The target is the bacterial mRNA interferase RelE.

Target sequence: MSWDVKYLPEALEDLRKQDGSQKILIRKAIQKVCKNPLPENEGGYGKLLGNKNSTNLSGFLKIKLRGAGLRIVYQLIRHNDNMLIVVIGAREDDEVYEAAQKRITKHDL

Starting nanobody, numbered sequentially: QVQLVESGGGLVQAGGSLRLSCAASGSISSDYTMGWYRQAPGKQRELVATIELDIFFNYADSVKGRFTISRDNAKNTVYLQMNSLKPEDTAVYYCRHRGILIFSRPQYWGQGTQVTVSS

The predicted pose of the binder on its target:
Amino acid sequence: MSWDVKYLPEALEDLRKQDGSQKILIRKAIQKVCKNPLPENEGGYGKLLGNKNSTNLSGFLKIKLRGAGLRIVYQLIRHNDNMLIVVIGAREDDEVYEAAQKRITKHDL
Amino acid sequence: QVQLVESGGGLVQAGGSLRLSCAASGSISSDYTMGWYRQAPGKQRELVATIELDIFFNYADSVKGRFTISRDNAKNTVYLQMNSLKPEDTAVYYCRHRGILIFSRPQYWGQGTQVTVSS
């Protein structure tokens, strides 16, 4: 059973800023992952995040879009099967993880 | 509050067509997913088609190439054009409105419209 995909307002704006071809790739990736967004060690597609430098992203997950050069950071809301998109950003820039931490703090995630 | 009213269901012979409509009342933004689901007797409700942000379309494999979802924002209405209908398409069809922002209101469902495809 697929999980419902939800967005932080900032993550929806991240999506809106992408060009049309990248939007399609992002949506296809989310549609695939939302069918089983659990961590890989629980049989899902999600790659667990942890602490790195000045960020603490333990409990959050990522999707790598290697062809698009993007990463998506998300959280599972297990009690109602929601997949919450936190950030969509460039994979080669630690700014995606810094943005995730900032949004997590702002929204008390 | 959002209220959803489906229409356009009925009895049709196999190979025929129907167009379902889902009129939404209330405040409508572009930050939601509208979709069609169906439920045949004794089966689970299943996704048929969704439209999100007017650019993301998703279809069940069993209906690809035969069904088309579309939206008329001026009328706050979502349509499901159903072509080349088969007996296995017989079901109650439900319209669903789901906000895509985490802080949005809960999902809404319509009452359902019966589609019966005779062989």

All the structures and binding effects described here were predicted by computation, and none was measured.

The first swap was L101P, in the binder's CDR3, where leucine lay against the target's P9 and L12. The variant was predicted to bind far less avidly than the starting design and was dropped. It could not be placed reliably on RelE. The flanking binder residues both made backbone hydrogen bonds to target Y7, and proline may have distorted that pairing.

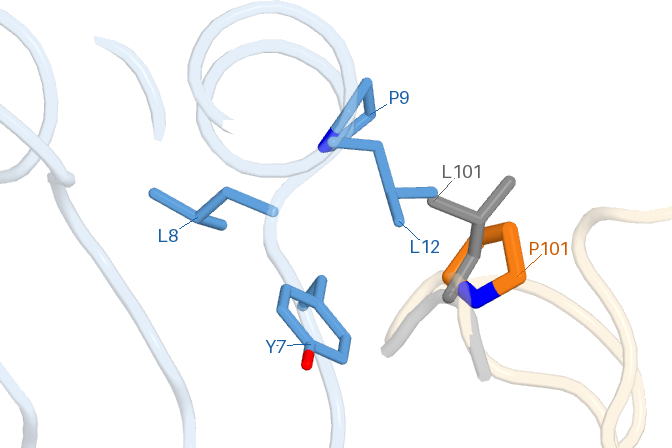
L101P beside target Y7, L8, P9 and L12, with the old side chain gray, the new one orange and target residues blue. Only one of the repeated predictions is pictured each time, with dashes for its possible hydrogen bonds; only those that persist from model to model count as bonds in the text.

N58A shortened a CDR2 asparagine that only grazed target Q31. Modelling estimated that binding hardly changed, so the starting design stayed. Alanine brushed target R27 and Q31, and the amide had probably been contributing little.

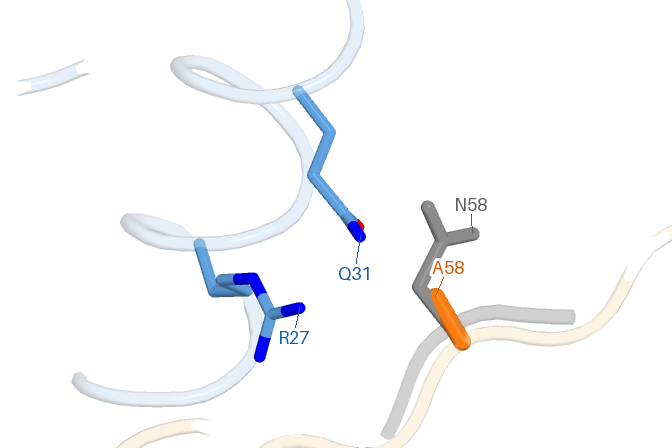
N58A near target R27 and Q31.

S30D and D31E in CDR1 came together with I102V in CDR3. Binder S30 had skimmed target R16, while D31 formed a salt bridge with that arginine and touched target L12. Binder I102 had paired with the backbone of target Y7 and rested on K6, L8 and L84. Predicted engagement intensified, and this became the best design so far.

Both new acids formed salt bridges with target R16, though E31 lacked the L12 contact. Valine kept the backbone pairing and touched target Y7, L8 and L84, while binder S104 gained a hydrogen bond to target K6. Extra negative charge beside an arginine plausibly helped, and valine suits an extended backbone, but the swaps' contributions could not be separated.

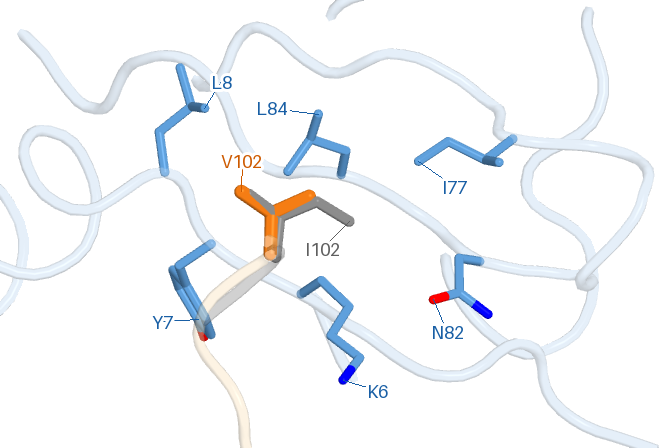
I102V among target K6, Y7, L8 and L84.

P106A replaced a CDR3 proline that had no lasting contact with RelE. The predicted outcome was a gain of affinity, and the swap was carried forward. Alanine made no lasting contact either, but binder N58 settled against target Q31 and binder L101 against target P9. Binder S104 now reached target K6 through a backbone hydrogen bond, replacing its earlier one. The benefit was probably indirect, with removal of the rigid ring letting the loop adjust.

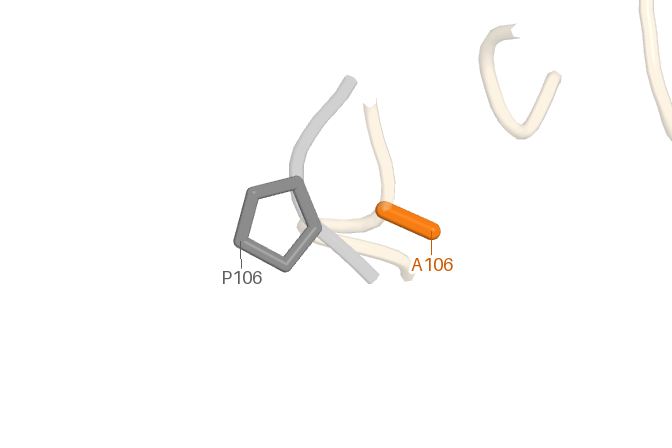
P106A, with no target residue near enough to show.

L101F put an aromatic ring where the binder's leucine met target P9 and L12. Bearing this swap, the nanobody was expected to bind less strongly than the best design so far, so leucine stayed. Phenylalanine touched the same two residues. In CDR2, E52 gained contact with target Y7, I55 gained a backbone hydrogen bond to target R27, and F56 lost target K23. These shifts did not clearly explain the loss, though the ring may have fitted less comfortably.

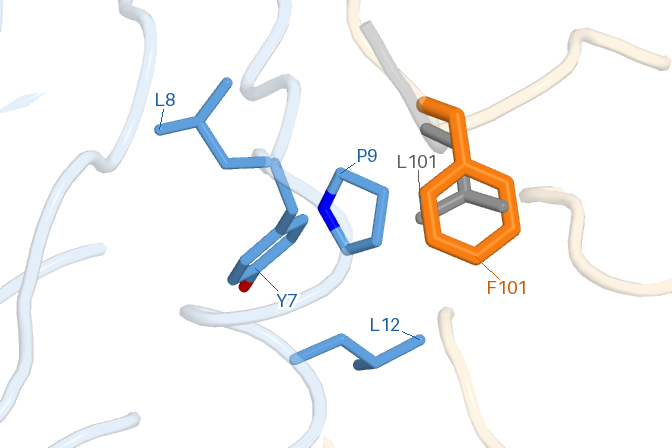
L101F beside target Y7, L8, P9 and L12.

The next variant combined L53V and F56Q in CDR2 with S104W in CDR3. Leucine had touched target L12, phenylalanine had covered target L15, K23 and R27, and serine had made the backbone hydrogen bond to target K6. Together the swaps seemed to diminish predicted affinity sharply, and none was kept. No dependable model of the complex emerged. Lost hydrophobic surface in CDR2 or crowding by tryptophan could have been responsible.

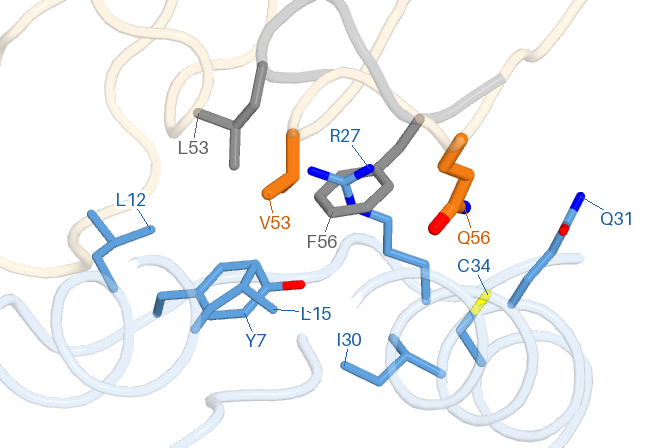
F56Q and L53V near target Y7, L12, L15 and R27.

F56I changed only the binder ring that lay across target L15, K23 and R27. This variant was likely to bind about as well as the best design so far, and was not adopted. Of those partners, isoleucine kept just R27. Binder E52 picked up target Y7, and binder L101 lost target L12. An aromatic ring therefore appeared dispensable, perhaps because another nonpolar group could still rest along the arginine's aliphatic stem.

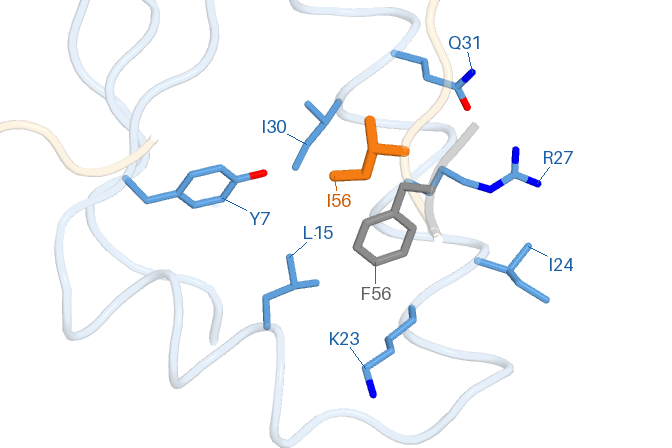
F56I with target L15, K23, I24 and R27.

N58H altered the CDR2 asparagine that now leaned on target Q31. The calculation estimated essentially no change in binding, and asparagine was retained. Histidine made the same contact. Taken with the earlier alanine, this suggested a tolerant position.

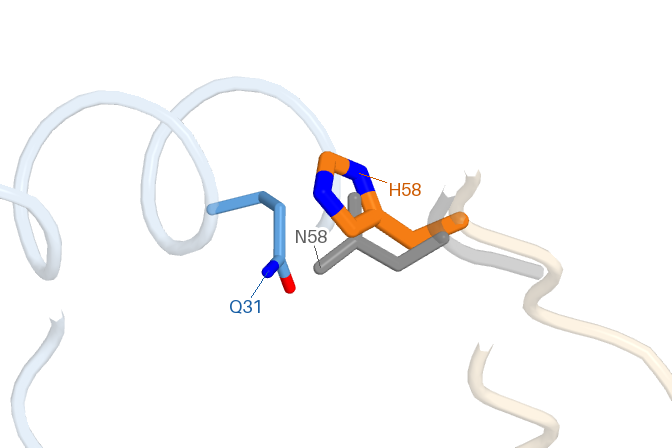
N58H next to target Q31.

I100V and F103Y were made together in CDR3. Isoleucine had paired with the backbone of target Y7 and nestled against Y7 and L12, while phenylalanine touched target P9 and H107. Modelled engagement of RelE strengthened, making this the best design so far.

Valine preserved both interactions with target Y7 but no longer reached L12. Tyrosine left target P9, stayed against H107 and added a hydrogen bond to it, and binder E52 came into contact with target Y7. A hydroxyl paired with histidine was an attractive explanation, although neither swap was tested alone.

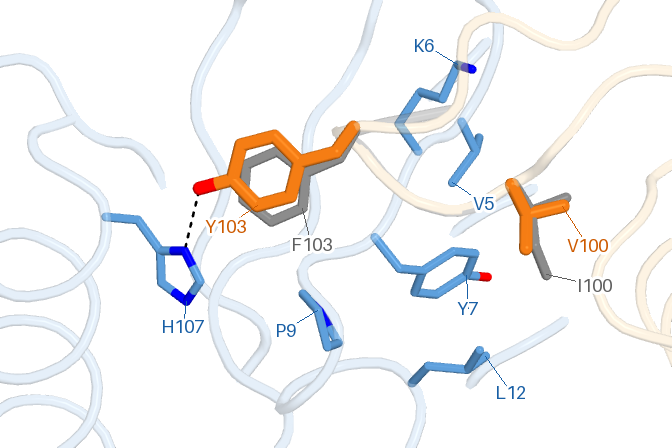
I100V and F103Y with target Y7, P9, L12 and H107.

G99S added a side chain to the CDR3 glycine whose backbone hydrogen-bonded to target K6. Here the prediction was a loss of affinity, and glycine stayed. The bond survived, binder V100 regained target L12, and binder L101 added a backbone hydrogen bond to target K6. The contacts thus offered no explanation, but the loop may need a conformation that glycine adopts most easily.

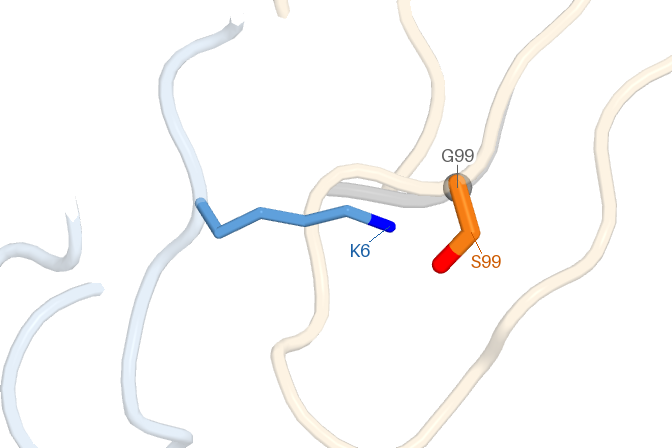
G99S beside target K6.

M34P in CDR1 was paired with R98K in CDR3. Methionine had no persistent contact with RelE. Arginine lay against target D4, formed a salt bridge with it and hydrogen-bonded to the backbone of target V5, despite the nearby positive charge of target K6. With these swaps, the binder was computed to bind less strongly, and both were discarded.

Lysine kept only the salt bridge. Binder E52 traded target Y7 for a salt bridge with R27, and binder E31 lost target L12, while binder L53 and F56 gained target L15 and I24, respectively. Lysine probably could not span two partners as arginine's broad guanidinium did, but proline might equally have disturbed the nanobody's fold.

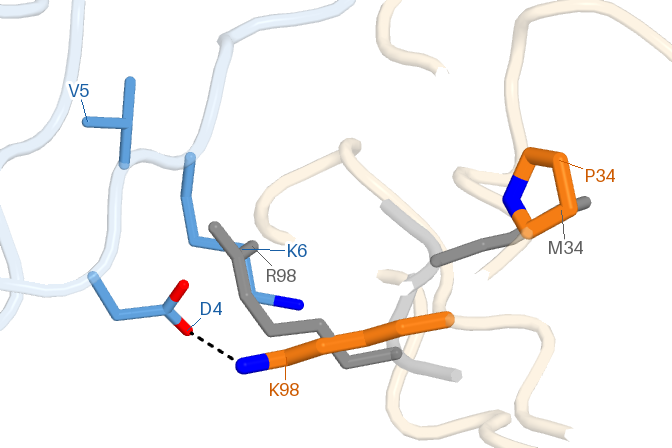
R98K and M34P, with target D4, V5 and K6.

L53H and R98S replaced the binder's leucine on target L12 and its arginine on target D4 and V5. The pair appeared to reduce computed affinity severely and was set aside. No bound arrangement could be trusted. Serine cannot form a salt bridge, and histidine is a more polar partner for a leucine, so either swap might have hurt.

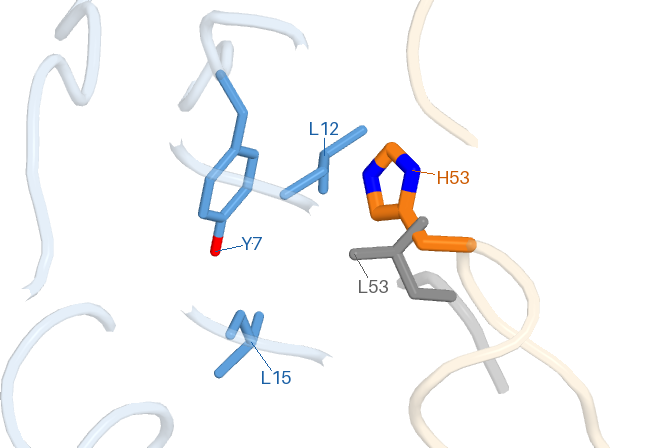
L53H near target Y7, L12 and L15.

F57A removed the ring from a CDR2 residue that had a backbone hydrogen bond to target Q31. The variant was expected to bind less avidly than the best design so far and went no further. Alanine only brushed Q31. Binder E52 lost its hold on target Y7, binder L53 shifted from target L12 to R27, and binder F56 gained target I24. The ring may have helped position the surrounding loop.

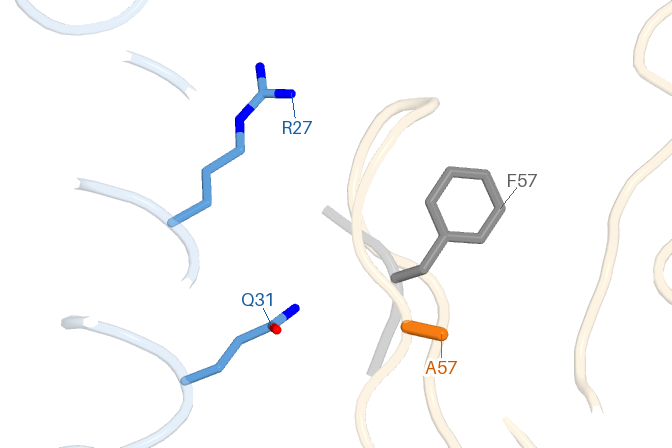
F57A near target R27 and Q31.

M34P, F57T and R98K were then combined in the binder. Methionine had lacked a regular target partner, phenylalanine had bonded through its backbone to target Q31, and arginine had held target D4 and V5. Modelling estimated that the trio diminished binding, and it was not kept.

Neither proline nor threonine made a stable contact, and lysine again retained only the salt bridge. Binder E52 shifted its packing from target Y7 to R27, forming a salt bridge there. Binder E31 and L53 both lost target L12, with L53 moving onto target L15. These changes resembled the earlier rearrangements without singling out one swap.

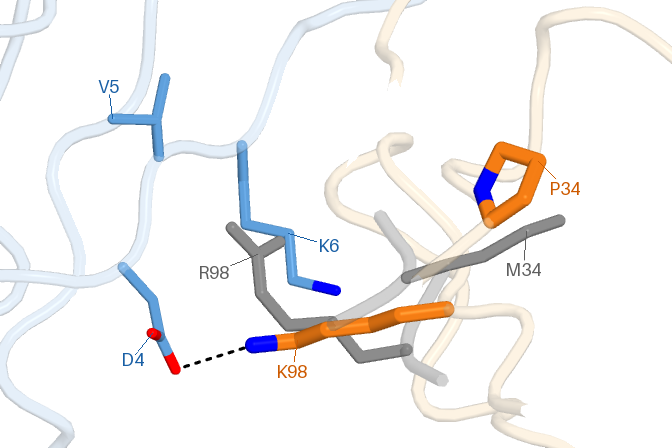
The R98K and M34P swaps of this variant, with target D4, V5 and K6.

G99I placed a branched side chain on the binder glycine that bonded through its backbone to target K6. Predicted engagement waned, and glycine again stayed. The hydrogen bond persisted, as it had with serine. Since both a small polar and a larger nonpolar residue fared worse, backbone freedom seemed the likeliest requirement.

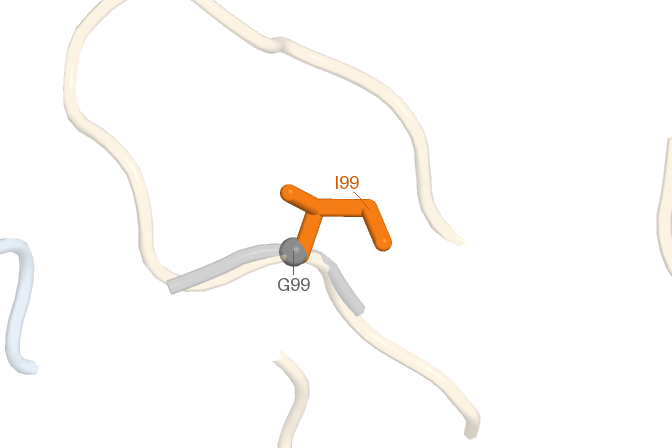
G99I, with no target residue close enough to draw.

V102T exchanged a methyl for a hydroxyl on the CDR3 valine that paired with the backbone of target Y7 and sat against target L8 and L84. The predicted result was a large loss of affinity, so valine remained. The variant could not be positioned with confidence. Threonine has nearly the same shape, which pointed to the cost of burying a polar group against two leucines.

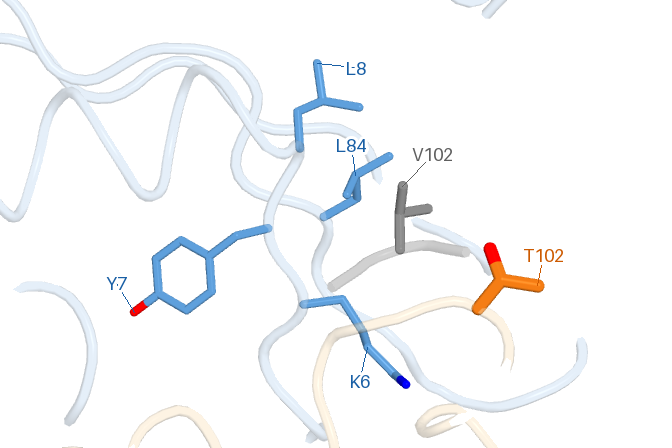
V102T laid onto the earlier design's pose, with target K6, Y7, L8 and L84.

The best design overall was the one reached with I100V and F103Y, which also carried S30D, D31E, I102V and P106A. It was predicted to bind far better than the starting nanobody, with moderate confidence in its modelled interface.

Final sequence: QVQLVESGGGLVQAGGSLRLSCAASGSISDEYTMGWYRQAPGKQRELVATIELDIFFNYADSVKGRFTISRDNAKNTVYLQMNSLKPEDTAVYYCRHRGVLVYSRAQYWGQGTQVTVSS

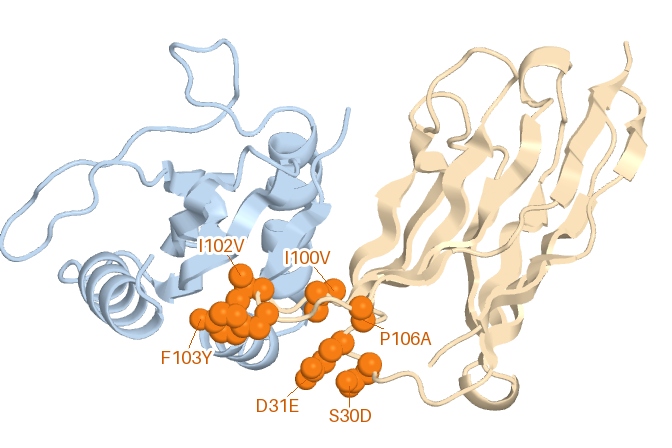
The whole final complex, with RelE pale blue, the nanobody pale orange and side chains that differ from the start as orange spheres.

The predictions favored a CDR3 running along RelE's D4 to Y7 strand, with binder positions 100 and 102 pairing with the backbone of target Y7. Valine served at both, alongside glycine at 99, leucine at 101 against target P9 and L12, and tyrosine at 103 against target H107. Alanine was preferred to proline at binder position 106. Complementary charges flanked this core, with binder R96 and R98 on target D4, binder E31 on target R16, and framework D61 on target K35. The salt bridge from binder D30 did not appear in the final model. In CDR2, the favored designs had leucine at 53, a sizeable nonpolar residue at 56 and phenylalanine at 57, while 58 was permissive.

In the binder, the predictions argued against proline or phenylalanine at 101, a polar group at 102, a side chain at 99 and loss of the ring at 57. Replacing M34, L53 or R98 also looked risky, although those swaps were only tried in combinations.